The target is a surface-adhesin protein E-like domain-containing protein from Nitrosomonadaceae, possibly just one domain of it.

Target sequence: MYRIILMALLTGISSHSMAELVEIGSDKSITIYADPATIQRIGSKVIMSEMGDFKSTNATGGKSFLSMRKQQEYECKDKQMRTLRINLYSGNMGRGELVHTDHQSRNWEPVSPGSYGDFLWRTACKKP

Starting binder, a 63-residue minibinder: MEIDLSKLDEKGSATVKIKGKDYKIVRVPDGRSYNYIVISEDDNIWEANNRAKLEEILKKLQE

The predicted pose of the binder on its target:
Amino acid sequence: MYRIILMALLTGISSHSMAELVEIGSDKSITIYADPATIQRIGSKVIMSEMGDFKSTNATGGKSFLSMRKQQEYECKDKQMRTLRINLYSGNMGRGELVHTDHQSRNWEPVSPGSYGDFLWRTACKKP
Amino acid sequence: MEIDLSKLDEKGSATVKIKGKDYKIVRVPDGRSYNYIVISEDDNIWEANNRAKLEEILKKLQE
């Protein structure tokens, strides 16, 4: 069932655009989306961004943010992932001003079984 | 110094003060568990893939 809904969202709803975000999880404070339109394949690695959309305003340093885009990198040769960049935006869904940006390289980490990253790694790397 | 994370657990985010600086902590669902993001007012961002790692980051910020 979920796979059928996901396929419909990826292929039909966006007026033939592959830019449509795909919801992967949610709780009281945030909804997490994958952004398949950002997929870049480079050798054994795949880059794909996620969007975290907050349900209420967060603030620090006098700046408010309502969404977070994370650029993730997946290693297909070994089940690993890492975050390349984190951007925080003043509006929902990546809208508004970029109020924080972080370019710190992070270490590769094993993909946790049963995590959203596990699902996304299998999707990005074309594994069952 | 003990850092109070009760609002993080209750509401999914909290602001904590460490050595006079404010940090925003955000809880992010990740299947059956959580990841955490710690955001300083000066654009440093840390990730933790579990609560123990989050506490390790906060302890290091207190040092």

All structures and binding effects described here are inferred by computation, not observed in an experiment.

The binder meets the target through its strands. In the first, Ser13 hydrogen-bonds to target Asn58. In the second, Lys24 lies along target Asn58, Ala59 and Thr60, Val26 meets target Phe54, and Val28 meets target Ile32. Further along, Pro29 rests on target Asp27 and Ile30, and Asp30 reaches target Ser115 and the backbone of Tyr116.

The third strand sets Ile37 against target Met68 and Ile39 against target Thr60, Phe65 and Leu88. In the fourth, Asp43 hydrogen-bonds to target His100, while Ile45 nestles against target Ile86, Leu88 and Asp102. Glu47 forms salt bridges with target Lys70 and Arg106, hydrogen-bonds to Thr83 and touches Ile86.

Each variant is built on and compared with the parent sequence, meaning the best design so far. Substitutions are always in the binder.

Q: What does Pro29 to Leu do?

A: The modelled interface deteriorates. Leucine keeps the contact with target Asp27 and reaches Gly25, Ser26 and Tyr116, but leaves Ile30. Binder Val28 also loses target Ile32. The branched side chain may pull this end of the second strand away from the target's isoleucines. The starting design remains the parent sequence.

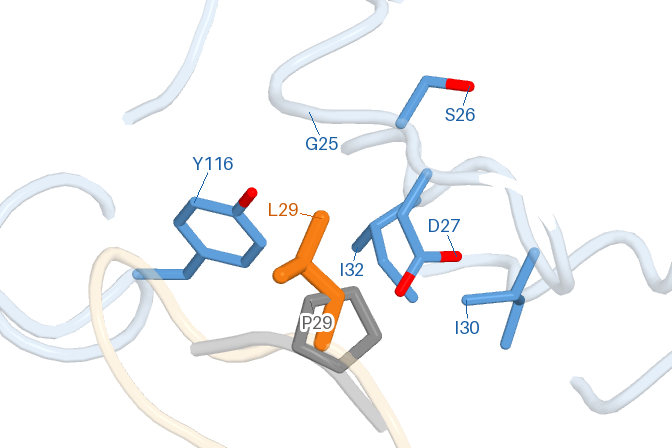
Pro29 to Leu, with the old side chain gray, the new one orange, and target residues, including Asp27, Ile30 and Tyr116, blue. These views use one predicted model apiece and draw its polar contacts as dashes; the text goes by what most predictions agree on, which may be fewer bonds.

Q: What happens with Lys24 to Arg, Asp43 to Gly and Asn44 to Lys together?

A: The modelled interface improves. Arg24 gives up target Ala59 but adds a hydrogen bond to Asn58, a natural role for its guanidinium group. In the fourth strand, Gly43 loses the aspartate's bond to target His100, while Lys44 rests on target Gln104, where asparagine had no steady partner.

Binder Ile45 also gains a backbone hydrogen bond to target Asp102. Removing a negative charge near that aspartate could help, but no substitution can be credited alone. This variant becomes the parent sequence.

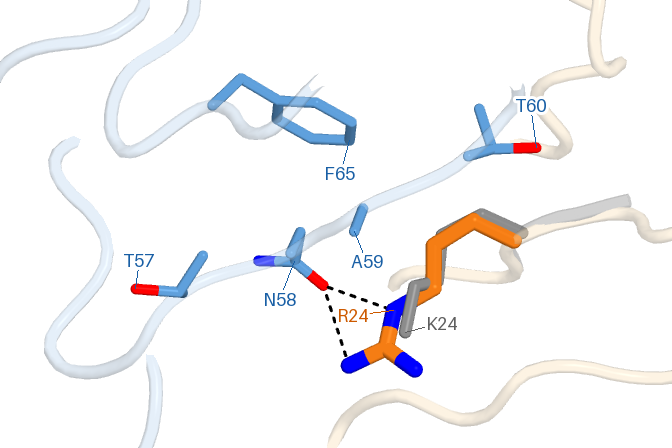
Lys24 to Arg, with target Asn58, Ala59 and Thr60.

Q: How does Lys11 to Glu fare?

A: The modelled interface holds steady. Both side chains, in the binder's first helix, only graze target Lys28 and Ser29, so the new negative charge finds no salt bridge. Binder Lys44 and Ile45 lose their contacts with target Gln104 at no evident cost. Lys11 stays.

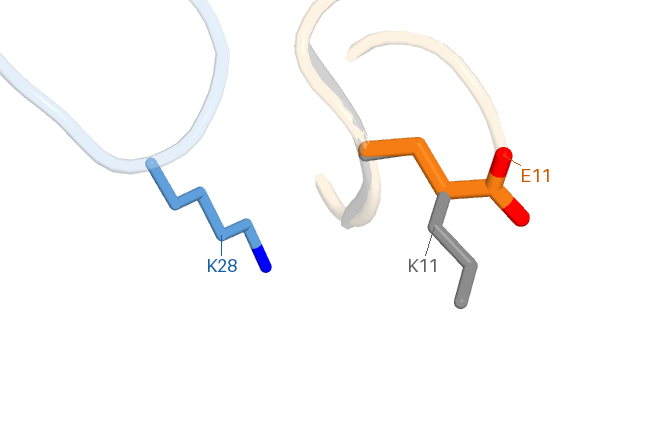
Lys11 to Glu, with target Lys28.

Q: And its neighbour, Glu10 to Asp?

A: There is no real change in the modelled interface. Either residue makes a backbone hydrogen bond with target Lys28, which plausibly explains why a shorter side chain matters little. The parent sequence keeps Glu10.

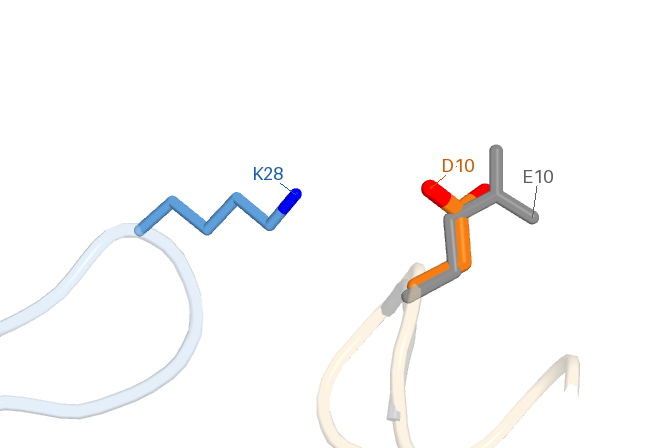
Glu10 to Asp, with target Lys28.

Q: What comes of Lys11 to Asp?

A: The modelled interface stays about level. Aspartate turns a glancing contact with target Ser29 into a backbone hydrogen bond, while the binder's contacts with target Gln104 drop away again. Neither acid offers an advantage here, and Lys11 is retained.

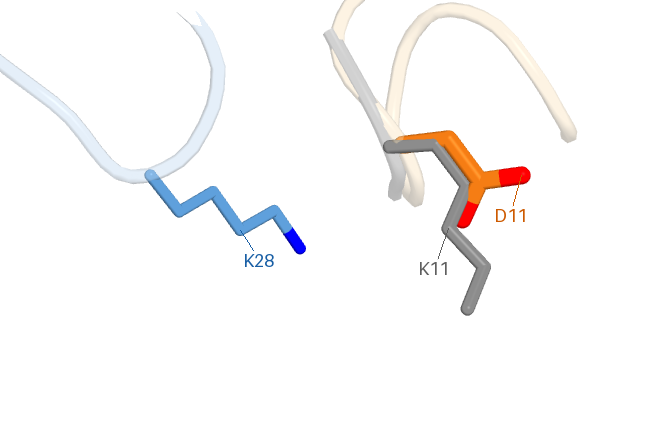
Lys11 to Asp, with target Lys28.

Q: What follows from Pro29 to Ile, Ile37 to Leu and Glu47 to Ser?

A: The modelled interface deteriorates sharply. The binder cannot be placed reliably, so its new contacts are unknown. Serine is too short and lacks the charge to reproduce Glu47's salt bridges with target Lys70 and Arg106. That is a plausible cause, but the side chains facing target Ile30 and Met68 change too. All three substitutions are dropped.

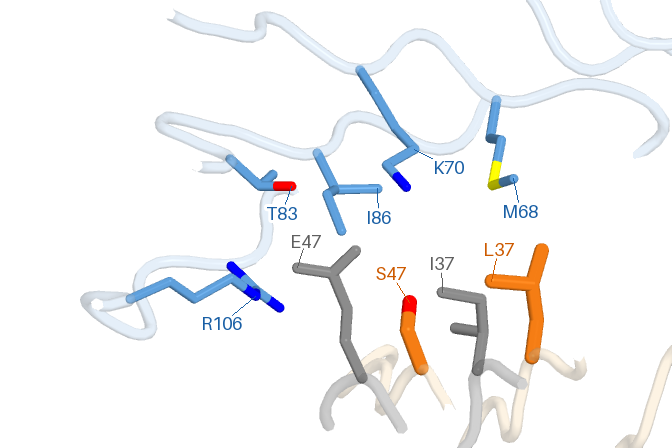
Glu47 to Ser and Ile37 to Leu, with target Met68, Lys70, Thr83, Ile86 and Arg106.

Q: What is the effect of Asp22 to Phe?

A: The modelled interface is essentially unchanged. Like the aspartate, this second-strand phenylalanine only brushes target Thr60, apparently finding nowhere to bury its ring. Binder Asp30 picks up target Ser115, and the contacts with target Gln104 lapse. Asp22 remains.

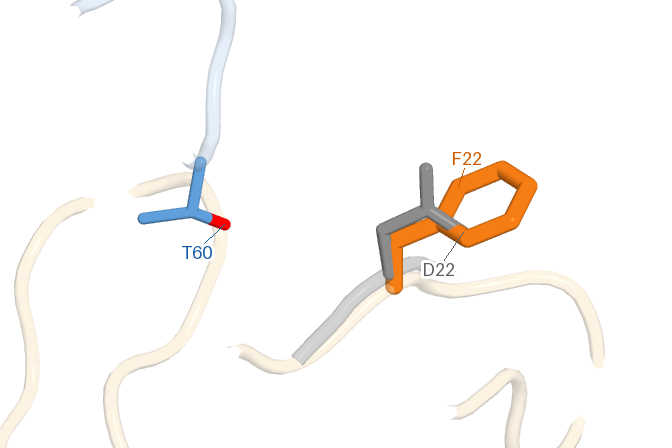
Asp22 to Phe, with target Thr60.

Q: How do Gly31 to Glu, Lys44 to Tyr and Glu47 to Val work out together?

A: Here the modelled interface deteriorates. Glu31, in a loop, settles against target Tyr116, but Tyr44 scarcely reaches target Gln104. Val47 lies against target Arg106 with none of glutamate's salt bridges or its hydrogen bond to Thr83. Leaving the target's positive charges without this partner may be the main cost, though the substitutions are not separated. The parent sequence stands.

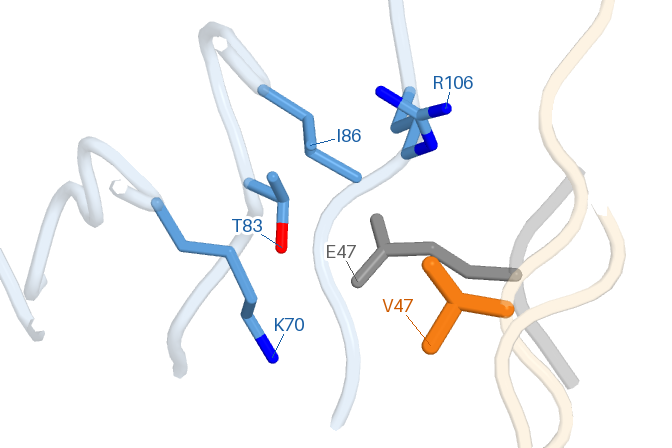
Glu47 to Val, with target Lys70, Thr83, Ile86 and Arg106.

Q: What about Glu10 to Met, Thr15 to Asp and Lys44 to Leu?

A: With these, the modelled interface deteriorates. Met10 preserves the backbone bond with target Lys28, and first-strand Asp15 skims target Ala59 as threonine does. Leu44 leaves target Gln104 and only grazes Asp102, while binder Glu41 loses target Gly61. These small shifts do not clearly explain the result, since other variants lose Gln104 without penalty. None of the three is kept.

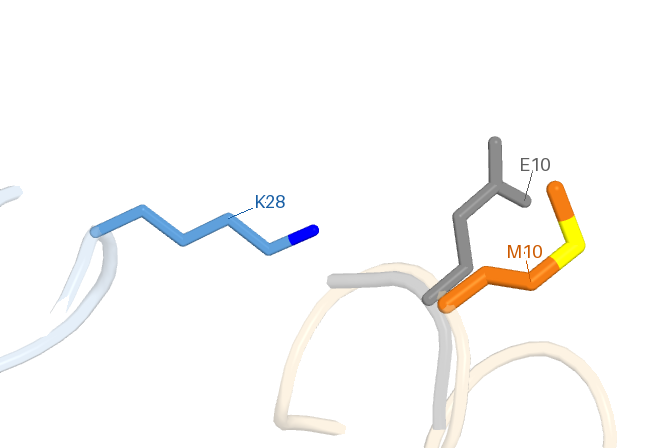
Glu10 to Met, with target Lys28.

Q: What does Ile45 to Val do?

A: The modelled interface comes out much the same. One carbon smaller, valine no longer reaches target Leu88, but it still meets Ile86 and Asp102 and retains the backbone bonds with Asp102, Gln104 and Arg106. Both side chains are branched and suit a strand, which may be enough here. Ile45 stays.

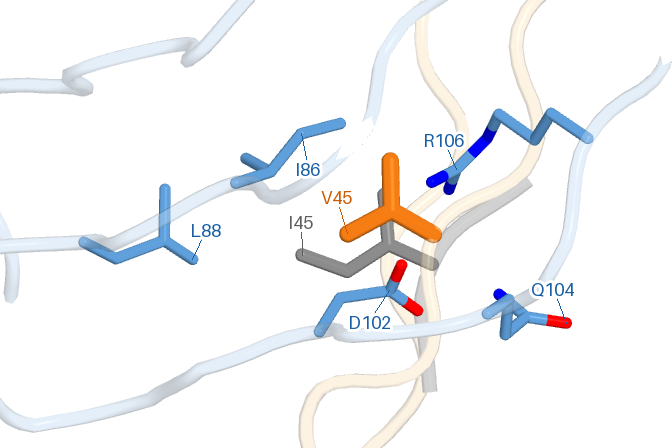
Ile45 to Val, with target Ile86, Leu88, Asp102, Gln104 and Arg106.

Q: How does Ile37 to Asp fare?

A: The modelled interface improves. Aspartate maintains the third strand's contact with target Met68 and adds a salt bridge to target Lys70, which binder Glu47 also engages. A polar group probably suits this spot beside a lysine better than a hydrocarbon does. Binder Asp22 gains a backbone bond with target Thr60, as Arg24 and Ile39 lose touch with that threonine. Asp37 joins the parent sequence.

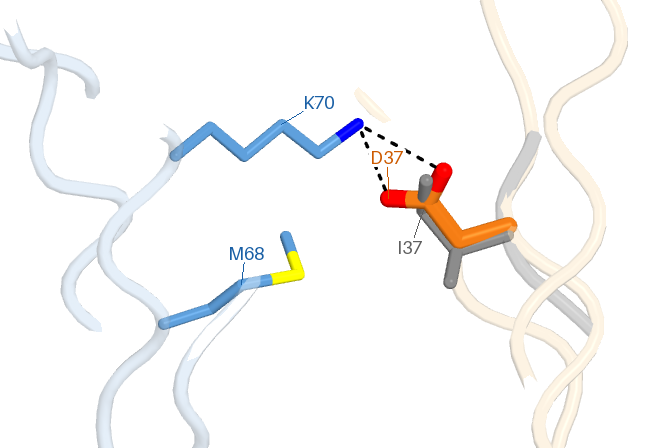
Ile37 to Asp, with target Met68 and Lys70.

Q: What comes of Tyr34 to Leu?

A: Little changes in the modelled interface. The third-strand tyrosine only skims target Asp27, and leucine has no lasting contact, so there seems little to lose. Elsewhere, binder Pro29 regains a contact with target Tyr116, while binder Arg27 approaches the similarly charged target Lys28. Tyr34 is retained.

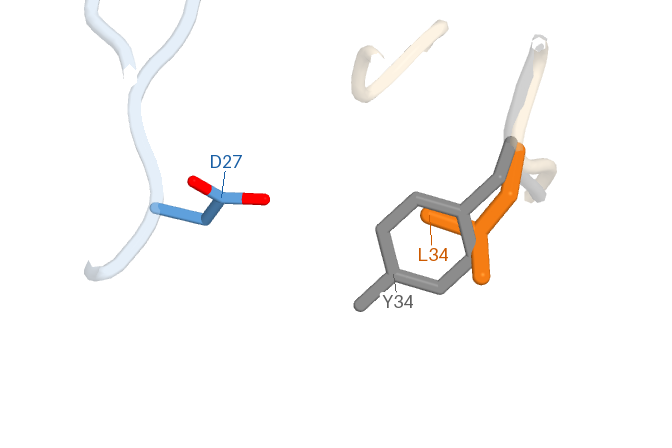
Tyr34 to Leu, with target Asp27.

Q: What is the effect of Pro29 to Gln?

A: The modelled interface neither gains nor loses appreciably. Proline's packing on target Asp27 and Ile30 gives way to backbone hydrogen bonds with Asp27 and Tyr116, and binder Val28 takes over Ile30. This compensation may be why glutamine is tolerated whereas leucine, with which Val28 loses target Ile32, is not. Pro29 stays.

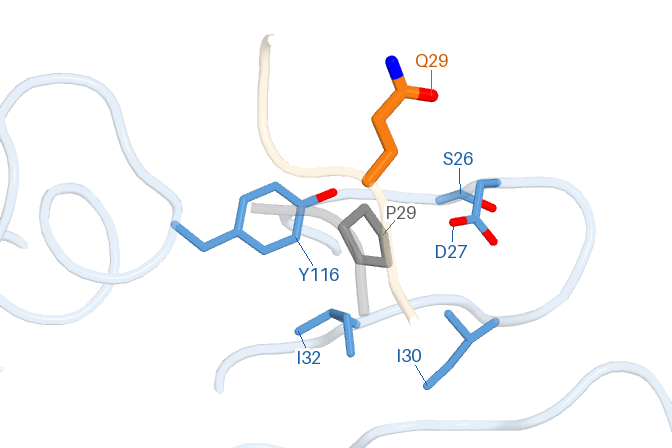
Pro29 to Gln, with target Asp27, Ile30, Ile32 and Tyr116.

Q: What happens with Ser40 to Tyr, Glu41 to Arg and Glu47 to Ala?

A: The modelled interface deteriorates severely. Tyr40 remains marginal near target Thr60, while loop residue Arg41 keeps target Gly61 and adds backbone bonds with Thr60 and His100. Ala47, however, makes no steady contact, abandoning target Lys70, Thr83, Ile86 and Arg106, and binder Asp37 slips off target Met68. Loss of the glutamate is the likeliest cause, though it is not tested alone. The variant is discarded.

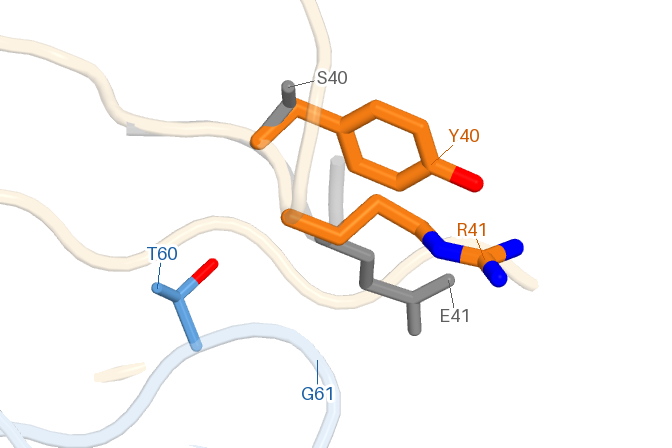
Glu41 to Arg and Ser40 to Tyr, with target Thr60 and Gly61.

Q: What follows from Asp37 to Ile, Ser40 to Asp and Glu47 to Ile?

A: The result is a modelled interface that deteriorates. Asp40 gains a backbone bond with target Thr60, Ile37 still meets target Met68, and Ile47 fits against target Thr83, Ile86 and Arg106. Yet the salt bridges from positions 37 and 47 disappear. Hydrophobic contact seems a poor replacement for charge pairing here, although the loss cannot be assigned to one substitution. The parent sequence is unchanged.

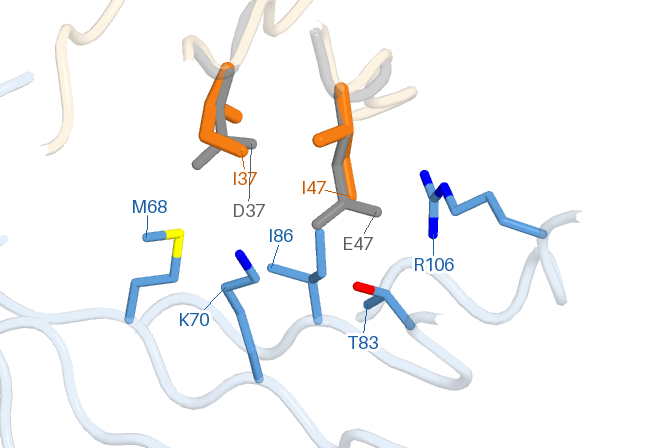
Glu47 to Ile and Asp37 to Ile, with target Met68, Lys70, Thr83, Ile86 and Arg106.

Q: What does Asp37 to Ser do?

A: The modelled interface is about as good as before. Serine makes only fleeting contact with target Met68 and Lys70, and the salt bridge is gone, while binder Ile39 returns to target Thr60. Aspartate's advantage over isoleucine may therefore owe as much to being small and polar as to its charge. Asp37 is kept.

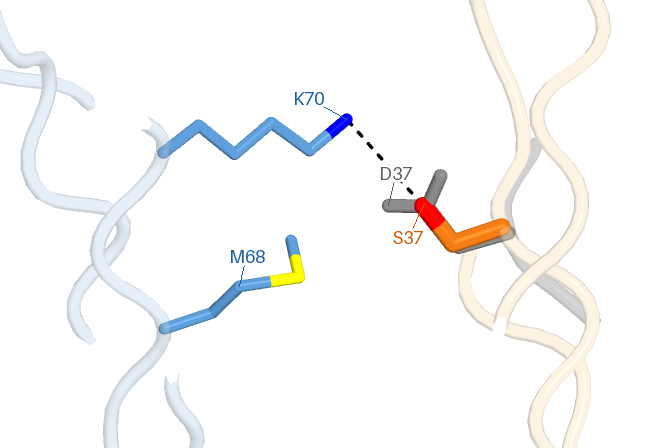
Asp37 to Ser, with target Met68 and Lys70.

Q: How does Ser13 to Gln fare?

A: No clear shift appears in the modelled interface. In the parent sequence, serine only grazes target Asn58. The longer glutamine lies against it and hydrogen-bonds both to it and to the backbone of target Ser56 and Thr57, while binder Asp22 loses its bond with target Thr60. The new bonds may merely replace bonds to water. Ser13 remains.

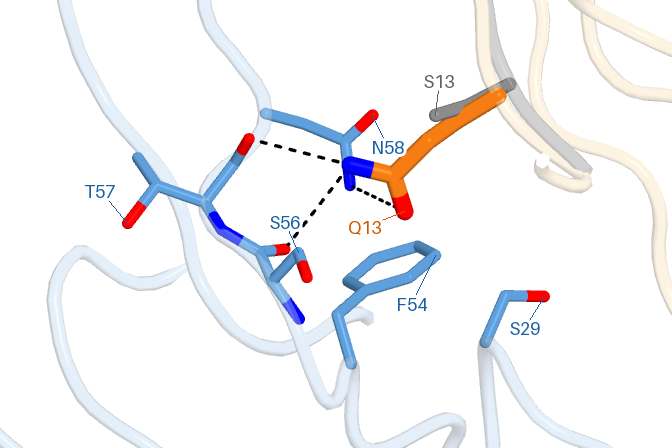
Ser13 to Gln, with target Ser56, Thr57 and Asn58.

Q: What comes of Tyr23 to Gln, Arg27 to Leu and Gly43 to Gln?

A: The modelled interface deteriorates greatly. No dependable placement of the binder emerges. The original residues touch the target only lightly: Tyr23 at Thr60, Arg27 at Asp27, Ser29 and Ile30, and Gly43 at His100 and Asp102. Those contacts do not explain so large a loss, and a disturbance of the binder's own fold is one possibility. The substitutions are not carried forward.

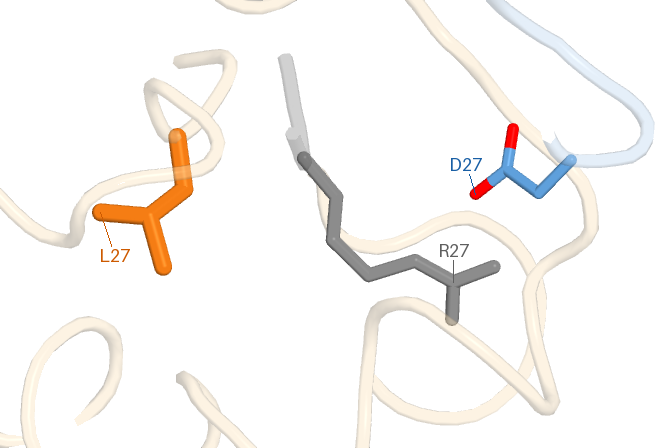
Arg27 to Leu, with target Asp27, shown with the variant laid onto the parent sequence's pose.

The best design overall carries Lys24 to Arg, Ile37 to Asp, Asp43 to Gly and Asn44 to Lys. Its modelled interface is confidently predicted and improves on the starting one.

Final sequence: MEIDLSKLDEKGSATVKIKGKDYRIVRVPDGRSYNYDVISEDGKIWEANNRAKLEEILKKLQE

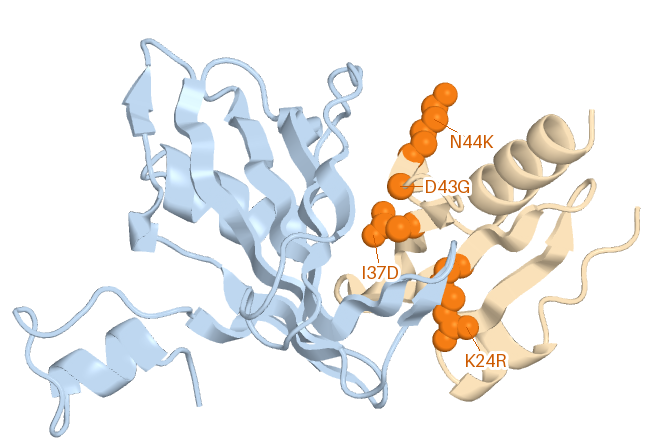
The whole final complex, with the target pale blue, the binder pale orange and the side chains that differ from the start as orange spheres.

For this target, the predictions favor a strand surface that combines hydrophobic packing with well-placed polar groups. Binder Val26, Val28 and Ile39 cover target Phe54, Ile32 and Phe65, though these positions are never varied. At binder position 45, isoleucine or valine meets target Ile86 while backbone bonds secure the strand. At 29, proline or glutamine serves beside target Asp27.

The predictions also favor glutamate at binder position 47, facing target Lys70 and Arg106, and a small polar residue such as aspartate or serine at 37. Binder Arg24, against target Asn58, is favored as a set with Gly43 and Lys44. The substitutions tried singly at binder positions 10, 11, 13, 22 and 34 bring no predicted gain.

The models argue against leucine at binder position 29, a return to isoleucine at 37, and changing Tyr23, Arg27 and Gly43 together as tried. They also argue for leaving Glu47 in place: every variant lacking it fares worse, although each carries other substitutions too.